# Mutating a minibinder against a Paenibacillus DUF1706 protein

The target was a DUF1706 domain-containing protein from Paenibacillus.

Target sequence: MAIAGTWSIQDIISHIMGWDKSLTKTLIQIINDEQVSFQEQPDVQAFNDASVAFGRNMKPHELLNEAIAQRKQMIRKLKMVSELAFVRPFPNSPYTMENFLQQMFVLHDRHHKEQIMKALRAIR

Starting binder: DDDFDFDFDDFDFDDDDEDSIFSSEFRKAFWGGGVKPKFTKKDLKEFVAAYYGISPDDVTVDHAFDALDEILTFSDPKNPKISVKKYIKKL

Predicted structure:
């Protein structure tokens, strides 16, 4: 189901959760010394659409609880990655877990928090 | 509705898009592909209220941030100035 140019608060949370799940899969692969997969190209827009559609099937309480659980699992896995694996390039990529987190994931969290806070500011 | 009168001037995250090793196309898509958020304060209060099992009228700014910070764990204003590896240890 396509999003008609706007996201609800629920859609933003679902989008974040989708990427948390994707990163968690990569982290588990790294921890288990398996072949790493990484969601970069070419289907990022389709990935976002699917993540949003998934969350639209959930009640708000269920979605928030699931999103929190997924983020906690991701953090737990992040803590398990060795220092060497953290800075090792992904296969066929200049990207490492470190620079992906530093340059994309951190800014991603700030971006979406800012979107939500902008809506709160507009109500002032 | 005074609980949502929050000052975000300290959340200046305008850091260095230009030094990213990720393409602008990937960054745009990763951040939502240009899709804009559209919800009201009432929508946010109702969503947070449903999470806590309380009345929307009882939702405070602390409720909203406590719930969101459990998900947006890297959004702390000081996080960009701390190594992401060191920050993860604090979580």
């Amino acid at each position: 189901m396509a999003i008609a140019g706007t996201w609800s608060i629920q859609d933003i949370i679902s989008h974040i959760m989708g990427w948390d799940k994707s990163l968690t899969k990569t982290l588990i692969q790294i921890i288990n010394d398996e072949q790493v997969s990484f969601q970069e190209q070419p289907d990022v827009q389709a990935f976002n659409d699917a993540s949003v559609a998934f969350g639209r099937n959930m009640k708000p309480h269920e979605l928030l609880n699931e999103a929190i659980a997924q983020r906690k699992q991701m953090i737990r896995k992040l803590k398990m990655v060795s220092e060497l694996a953290f800075v090792r390039p992904f296969p066929n990529s200049p990207y490492t877990m470190e620079n992906f987190l530093q340059q994309m994931f951190v800014l991603h969290d700030r971006h979406h928090k800012e979107q939500i806070m902008k809506a709160l500011r507009a109500i002032r | 509705d005074d609980d949502f009168d929050f000052d975000f001037d300290d959340f200046d995250f305008d850091d260095d898009d230009e030094d990213s090793i990720f393409s602008s196309e990937f960054r745009k898509a990763f951040w939502g592909g240009g899709v804009k958020p559209k919800f009201t304060k009432k929508d946010l209060k109702e969503f947070v209220a449903a999470y806590y099992g309380i009345s929307p009228d009882d939702v405070t700014v602390d409720h909203a941030f406590d719930a969101l910070d459990e998900i947006l764990t890297f959004s702390d204003p000081k996080n960009p100035k701390i190594s992401v590896k060191k920050y993860i240890k604090k979580l």

None of these binders was made or assayed, so every structure and binding effect below is a prediction.

## p.Phe26Tyr and p.Ala50Ser

In the binder's first helix, Phe26 rested against the target's Val44 and Met104; Ala50, in the second, grazed Pro60 and His61. With both mutations, the target was predicted to find an essentially unchanged partner. Tyr26 traded Met104 for Trp19 and Phe38, and Ser50 hydrogen-bonded to the His61 backbone. Both hydroxyls seemed tolerated, but the starting design remained the parent.

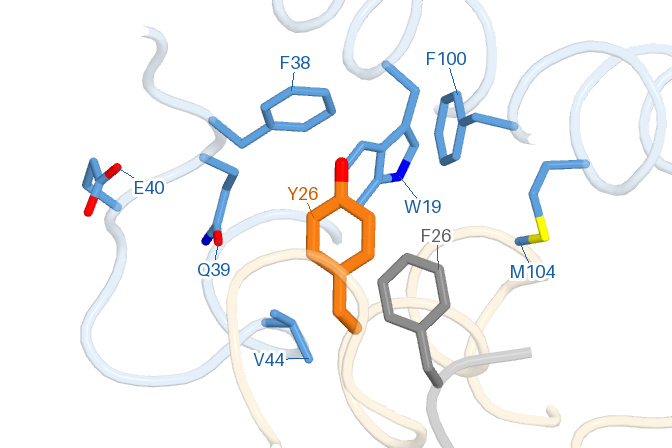
Binder p.Phe26Tyr near Trp19, Val44 and Met104, with the old side chain gray, the new one orange and target residues blue. The close-ups each come from a single predicted structure, whose polar contacts are dashed; a bond that most other predictions lack is treated as absent in the text.

## p.Ile21Leu, p.Lys36Ser and p.Phe39Leu

Among these binder loop residues, Ile21 brushed the target's Tyr95, Lys36 paired with the Trp7 backbone, and Phe39 lay against Ile9, Ile12 and Ile116. Under these mutations, predicted binding was largely unaffected, and the parent stayed. Leu21 met Tyr95, Ser36 bonded to the Gly5 backbone, and Leu39 still covered Ile9 and Ile116, suggesting that leucine supplied enough nonpolar bulk.

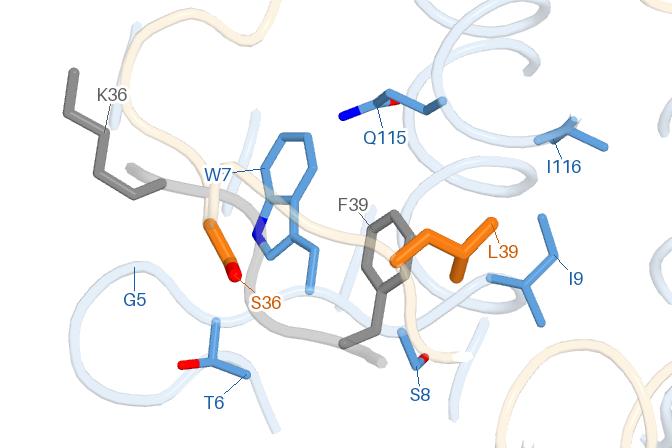
Binder p.Phe39Leu and p.Lys36Ser near the target's Gly5, Trp7 and Ile9, with the old binder superimposed.

## p.Leu72Arg and p.Val84Asn

Binder loop residue Leu72 touched the target's Asp109 and Lys113, while Val84, in the fourth helix, touched Phe86 and Leu101. The mutant presumably bound far more weakly than the parent and was dropped. It could not be placed reliably on the target. Either polar replacement may have disrupted a nonpolar contact.

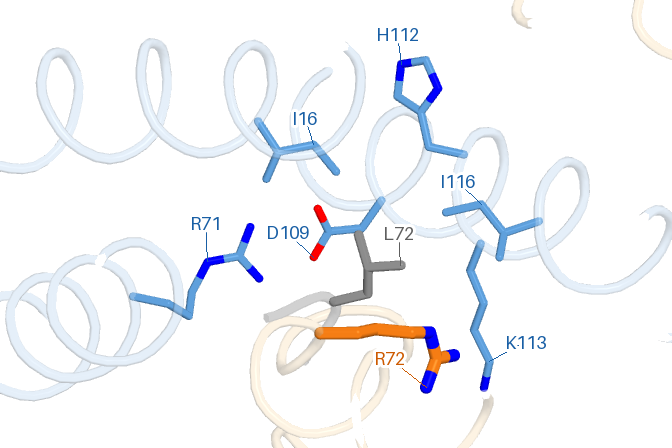
Binder p.Leu72Arg with the target's Ile16, Asp109 and Lys113.

## p.Ser20Ala, p.Phe47Leu, p.Asp69Asn and p.Pro77Lys

The binder's Ser20 and Pro77 had no lasting contacts. Helical Phe47 spanned the target's Ile9, Ile13, Pro60 and Leu64, and Asp69 formed a salt bridge with Lys113. Computed against the parent, the outcome was positive for binding, and this mutant became the parent. Ala20 skimmed Gln103, Leu47 kept Ile9 and Pro60, and Lys77 reached Gln102 and Val106. Asn69 gave up the salt bridge, but binder Asp76 took it over. Lysine's reach may have helped, though no mutation was isolated.

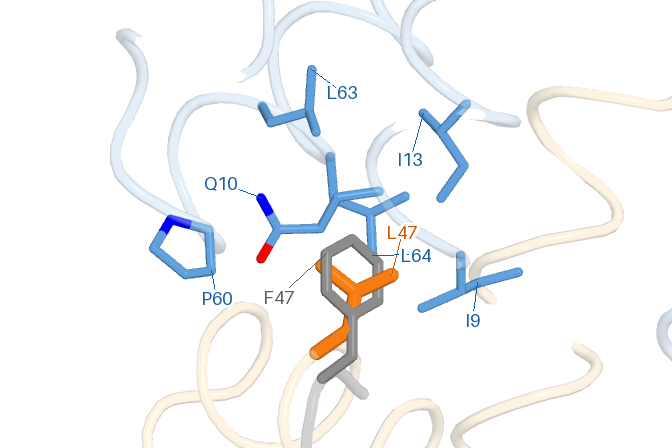
Binder p.Phe47Leu with the target's Ile9, Pro60 and Leu64.

## p.Ile21Met, p.Phe65Tyr, p.Ser75Gln and p.Leu91Gln

Binder Ile21 touched the target's Tyr95, Asn99 and Gln103; Phe65 touched Met117 and Leu120; Ser75 hydrogen-bonded to Lys113; and terminal Leu91 met Ile75. Predicted binding after these mutations was sharply reduced, so they were discarded. Met21 disengaged, Tyr65 lost Leu120, and Gln75 left Lys113 for Val106, while Gln91 retained its contacts. The scattered losses plausibly added up.

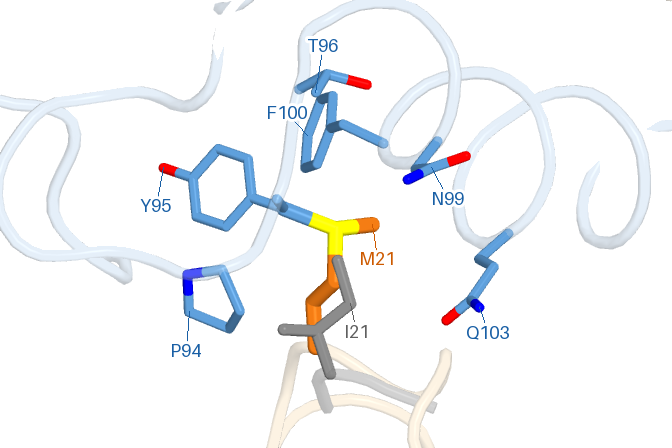
Binder p.Ile21Met with the target's Tyr95, Asn99 and Gln103.

## p.Ala20Pro, p.Phe26Tyr and p.Phe74Leu

Binder Ala20 skimmed the target's Gln103, Phe26 touched Val44 and Met104, and loop residue Phe74 lay among Ile75, Phe105, Val106 and Asp109. With these mutations, the target was expected to find a tighter partner, and all were carried forward. Pro20 grazed Asn92, Tyr26 moved toward Trp19 and Phe100, and Leu74 gave up only Ile75. Since Tyr26 had brought no gain earlier, a stiffer loop at 20 or an easier fit at 74 seemed likelier causes.

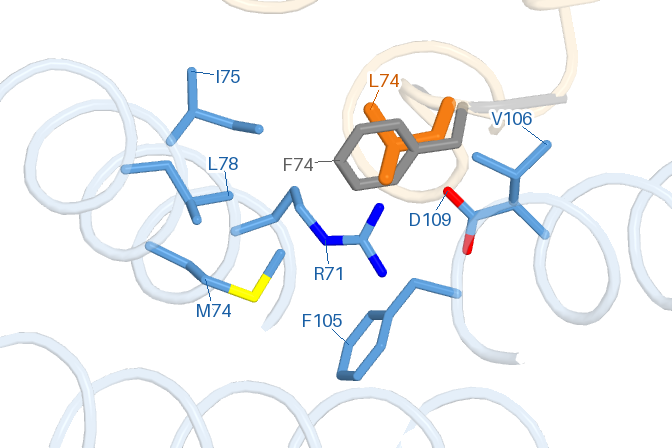
Binder p.Phe74Leu with the target's Phe105, Val106 and Asp109.

## p.Asp17Phe, p.Pro37Leu and p.Lys85Tyr

Binder Asp17 had no regular partner, Pro37 touched the target's Ile12, and helical Lys85 hydrogen-bonded to the Leu78 and Val81 backbones. Under these mutations, modelled binding was worse, and the parent stayed. Phe17 found Gln103 and Leu107, and Leu37 added Trp7 and Gln115, but Tyr85 lost those hydrogen bonds. The added nonpolar contact apparently could not offset that loss or a more flexible loop.

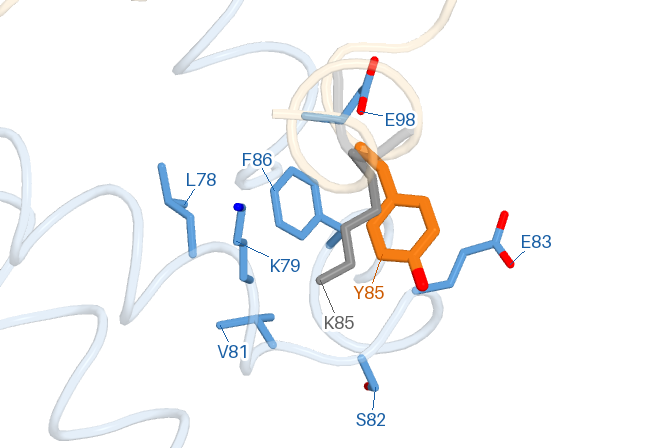
Binder p.Lys85Tyr with the target's Leu78, Val81 and Glu83.

## p.Tyr26Asp, p.Trp31Tyr and p.Ile88Leu

In the binder's helices, Tyr26 touched the target's Trp19, Gln39 and Phe100; Trp31 touched Leu107, His108 and His111; and Ile88 touched Leu78. This mutant presumably bound on par with the parent and was not kept. Asp26 lost hold of the target, whereas Tyr31 added hydrogen bonds to the Gln103 and His108 backbones, and Leu88 added Ile75 and Phe86. Gains and losses may have cancelled.

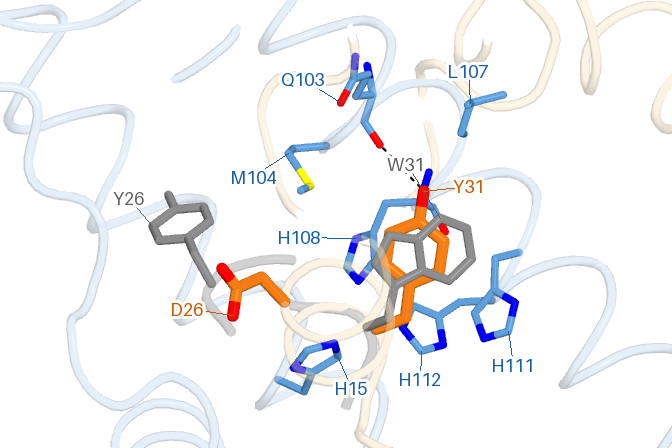
Binder p.Trp31Tyr and p.Tyr26Asp with the target's Gln103, Met104 and His108.

## p.Glu25Gln, p.Lys41His, p.Leu44Phe and p.Ser75Asn

Binder Glu25 brushed the target's Val44, and Ser75 bonded to Lys113. In the second helix, Lys41 touched the target's Ile123, and Leu44 touched Ile116 and Leu120. The computed outcome was strongly negative for binding, so the parent stood. Gln25 and His41 made little or no contact, but Phe44 added Ile9 and Asn75 kept the hydrogen bond. The contacts did not explain so large a drop.

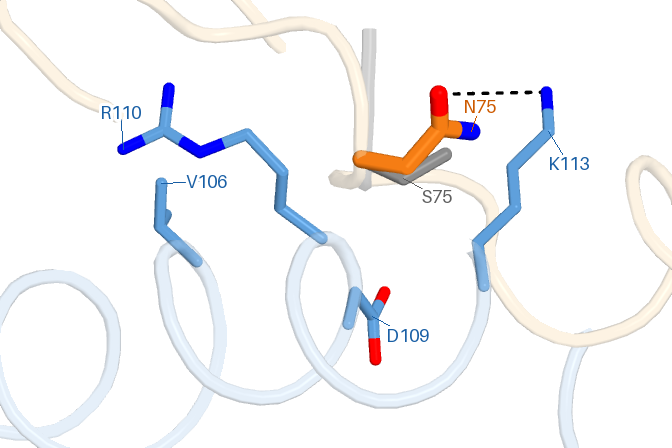
Binder p.Ser75Asn with the target's Asp109, Arg110 and Lys113.

## p.Trp31Tyr and p.Ile71Val

Binder Trp31 lay against the target's Leu107, His108 and His111, while Ile71, in the third helix, touched Leu64, Ala67 and Ile68. Predicted binding after these mutations was tentatively improved, making this mutant the parent. Tyr31 preserved the ring contacts and again bonded to the Gln103 and His108 backbones; Val71 shifted to Ile16. A ring bearing a hydroxyl probably suited this partly polar site, although valine may have contributed.

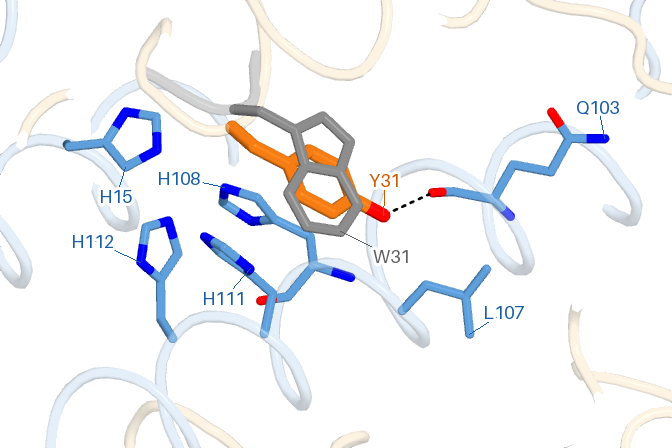
Binder p.Trp31Tyr with the target's Gln103, His108 and His111.

## p.Ile21Val and p.Thr73Val

In the binder's loops, Ile21 touched the target's Tyr95 and Asn99, and Thr73 hydrogen-bonded to Arg71 and Asp109. With both valines, the target was predicted to find much the same partner, and the parent stayed. Val21 only grazed Tyr95, and Val73 leaned on Arg71 without either bond, suggesting that those bonds were dispensable.

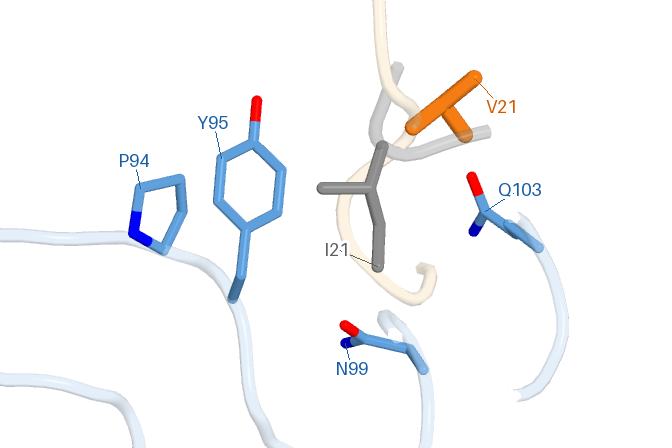
Binder p.Ile21Val with the target's Tyr95, Asn99 and Gln103.

## p.Leu74Phe and p.Val84Glu

Binder Leu74 touched the target's Phe105, Val106 and Asp109, while Val84 sat among Glu98, Leu101, Gln102 and Val106. Under these mutations, predicted binding was far worse, and both were rejected. Phe74 shifted toward Met74 and Leu101, losing Asp109, and Glu84 disengaged. Because earlier parents had carried Phe74, the likelier culprit was a negative charge beside the target's Glu98 and Leu101.

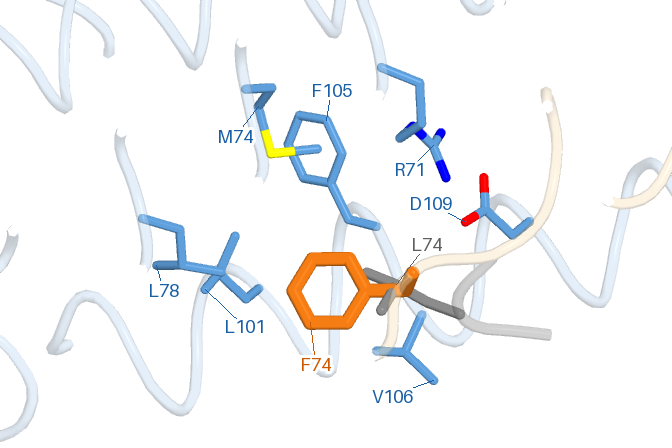
Binder p.Leu74Phe with the target's Met74, Leu101 and Phe105.

## p.Tyr26Phe, p.Phe39Ala and p.Ile88Thr

Binder Tyr26 touched the target's Glu40, Val44 and Met104; Phe39 covered Ile9, Ile116, Ala119 and Leu120; and Ile88 met Leu78. The mutant presumably bound much more weakly than the parent and was dropped. Phe26 lost only Glu40, but Ala39 retained only Ile9, and Thr88 detached. Leucine had been tolerated at both 39 and 88, so lost nonpolar bulk was a likely cause.

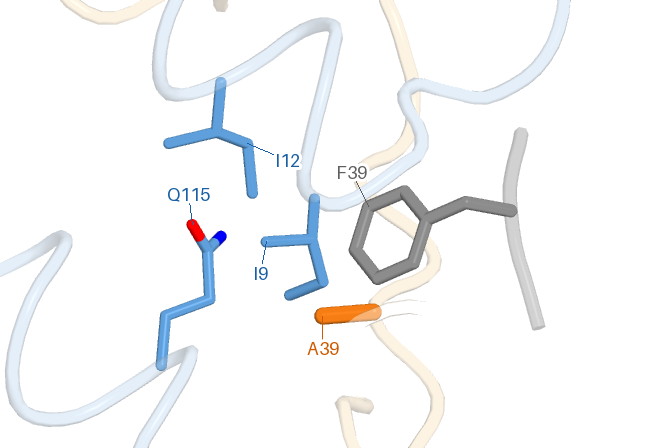
Binder p.Phe39Ala near the target's Ile9, Ile12 and Gln115, with the old binder superimposed.

## p.Val35Gln and p.Leu72Lys

Binder loop residue Val35 lay along the target's Gly5, Thr6 and Trp7, and Leu72 nestled among Ile16, Asp109, His112 and Lys113. Computed against the parent, the outcome was strongly negative for binding, and the parent stayed. No dependable arrangement emerged. Like arginine earlier, Lys72 may have been unwelcome beside the target's Ile16 and Lys113, though Gln35 could also have contributed.

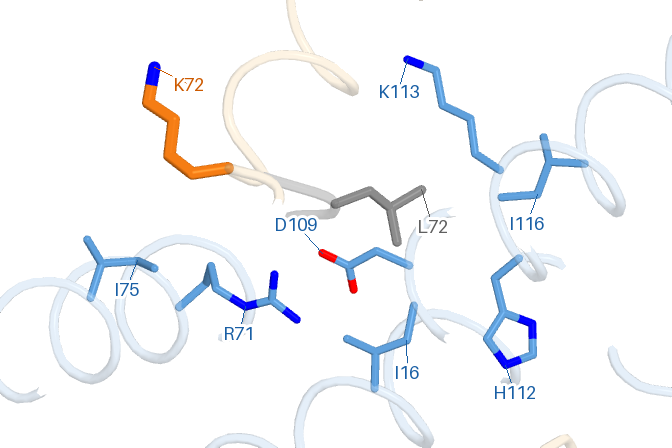
Binder p.Leu72Lys, overlaid on the parent's pose, with the target's Ile16, His112 and Lys113.

## p.Phe30Arg, p.Tyr31Trp, p.Pro37Val and p.Thr73Val

In the binder's first helix, Phe30 touched the target's Trp19, Met104 and His108, and Tyr31 bonded to Gln103 and His108. Binder Pro37 met the target's Gln115 and Ala119, and Thr73 bonded to Arg71. Predicted binding after these mutations was tentatively unchanged, so none was kept. Arg30 still touched Trp19 and Met104, its long chain and flat tip perhaps imitating a ring. Val37 kept Gln115, while Trp31 and Val73 lost their side-chain hydrogen bonds without evident net cost.

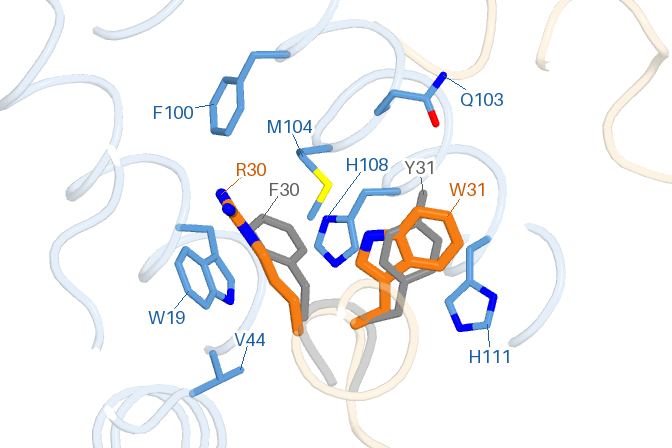
Binder p.Phe30Arg and p.Tyr31Trp with the target's Trp19, Met104 and His108.

## p.Phe11Ser, p.Leu74Tyr and p.Ile88Met

Binder Phe11 brushed the target's Glu114, Leu74 touched Phe105, Val106 and Asp109, and Ile88 touched Leu78. With these mutations, the target was expected to find a far looser partner, and the parent stood. Ser11 made no contact and Met88 kept Leu78. Tyr74 shifted toward the target's Met74 and Ile75, losing its backbone bond to Asp109; its longer, polar-tipped ring may have displaced the loop.

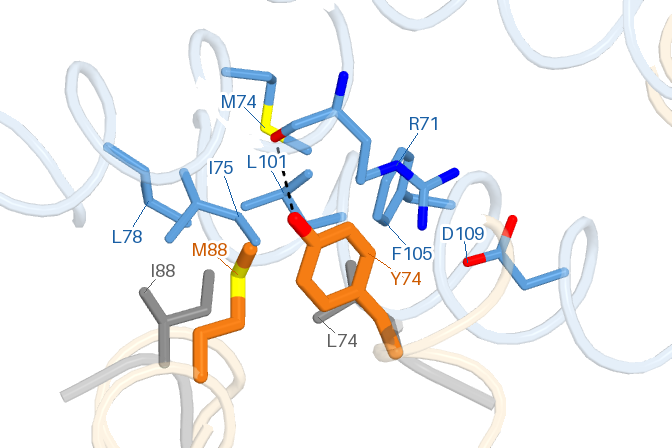
Binder p.Leu74Tyr and p.Ile88Met with the target's Ile75, Leu78 and Phe105.

## p.Glu18Lys, p.Lys41Gln, p.Leu47Val and p.Lys85Asn

Binder Glu18 had no steady partner, Lys41 touched the target's Leu120, Leu47 touched Ile9 and Leu64, and Lys85 bonded to the Leu78 and Val81 backbones. Under these mutations, modelled binding was about the same, and the parent stayed. Lys18 remained free, Gln41 kept Leu120, and Val47 kept Leu64. Asn85 lost those hydrogen bonds, suggesting that their loss alone had not explained the Tyr85 mutant's decline.

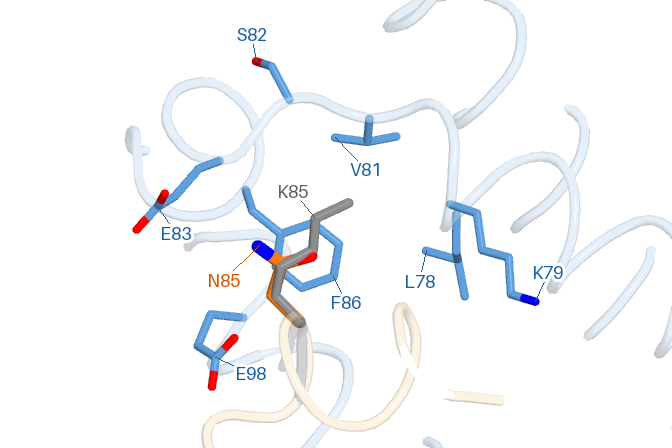
Binder p.Lys85Asn with the target's Leu78, Val81 and Phe86.

## p.Phe11Tyr, p.Phe30Leu, p.Lys36Phe and p.Glu70Tyr

Binder Phe11 grazed the target's Glu114, Phe30 touched Trp19, Met104 and His108, Lys36 paired with the Gly5 and Trp7 backbones, and Glu70 formed a salt bridge with Lys72. The mutant presumably bound far more weakly than the parent and was discarded. Its placement was too uncertain to interpret. Losing the salt bridge or the flat side chain at 30 may have mattered.

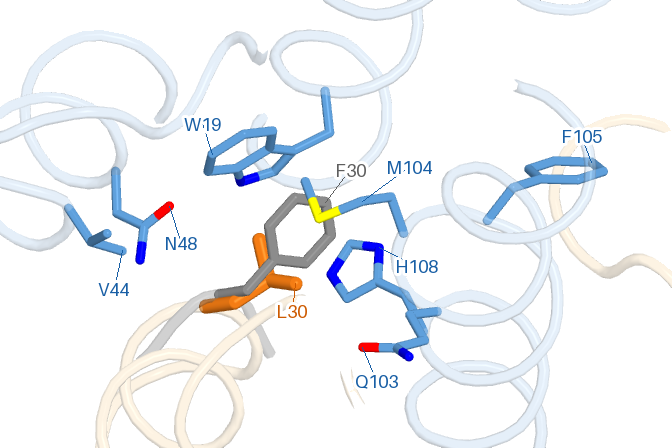
Binder p.Phe30Leu with the target's Trp19, Met104 and His108.

## p.Phe30Ile, p.Leu47Phe, p.Leu72Asn and p.Ser75Glu

Binder Phe30 rested on the target's Trp19 and Met104, Leu47 on Ile9 and Leu64, Leu72 on Ile16 and His112, and Ser75 on Asp109, Arg110 and Lys113. The computed outcome was strongly negative for binding, and the parent stayed. No trustworthy complex emerged. Another polar residue at 72 was a plausible cause, but so were branched Ile30 and acidic Glu75 beside the target's Asp109.

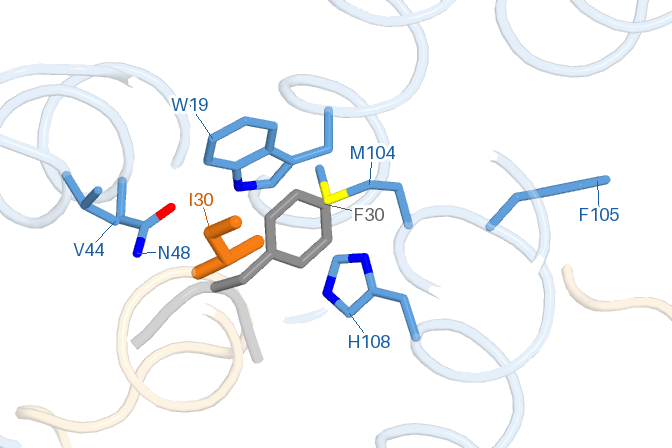
Binder p.Phe30Ile with the target's Trp19, Met104 and Phe105.

## What the predictions favored

The best design overall was the parent created by p.Trp31Tyr and p.Ile71Val. It also carried p.Ser20Pro, p.Phe26Tyr, p.Phe47Leu, p.Asp69Asn, p.Phe74Leu and p.Pro77Lys, and was predicted to bind far better than the starting design, with a confidently modelled interface.

Final binder: DDDFDFDFDDFDFDDDDEDPIFSSEYRKAFYGGGVKPKFTKKDLKELVAAYYGISPDDVTVDHAFDALNEVLTLSDKKNPKISVKKYIKKL

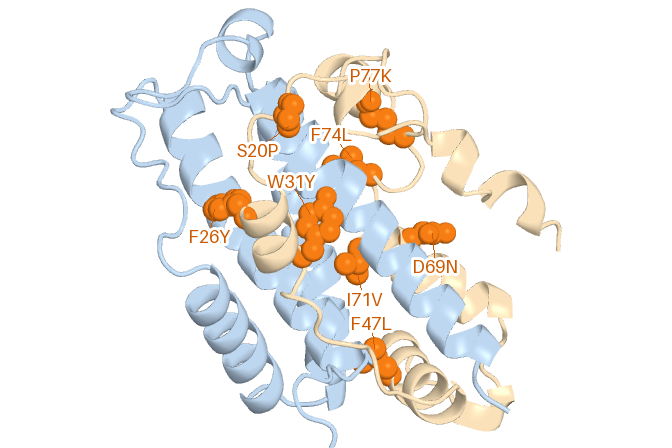
The final complex, with the target pale blue, the binder pale orange and side chains that differ from the start as orange spheres.

Because mutations always came in groups, each preference remained an inference. The predictions favored nonpolar anchors: binder Leu72 against the target's Ile16 and His112, Leu74 against Phe105 and Val106, Val84 against Leu101, and phenylalanine or leucine at 39 against Ile9 and Ile116. In the binder's first helix, they favored a flat group at 30, phenylalanine or arginine, against the target's Trp19 and Met104, and an aromatic at 31, perhaps best tyrosine, beside His108. Binder position 88 suited isoleucine or leucine beside the target's Leu78, and 75 suited serine beside Lys113.

Binder positions 26, 47 and 73 appeared more forgiving. The predictions argued against polar or charged residues at binder positions 72 and 84, alanine at 39, tyrosine at 74, leucine or isoleucine at 30, and anything larger than serine at 75.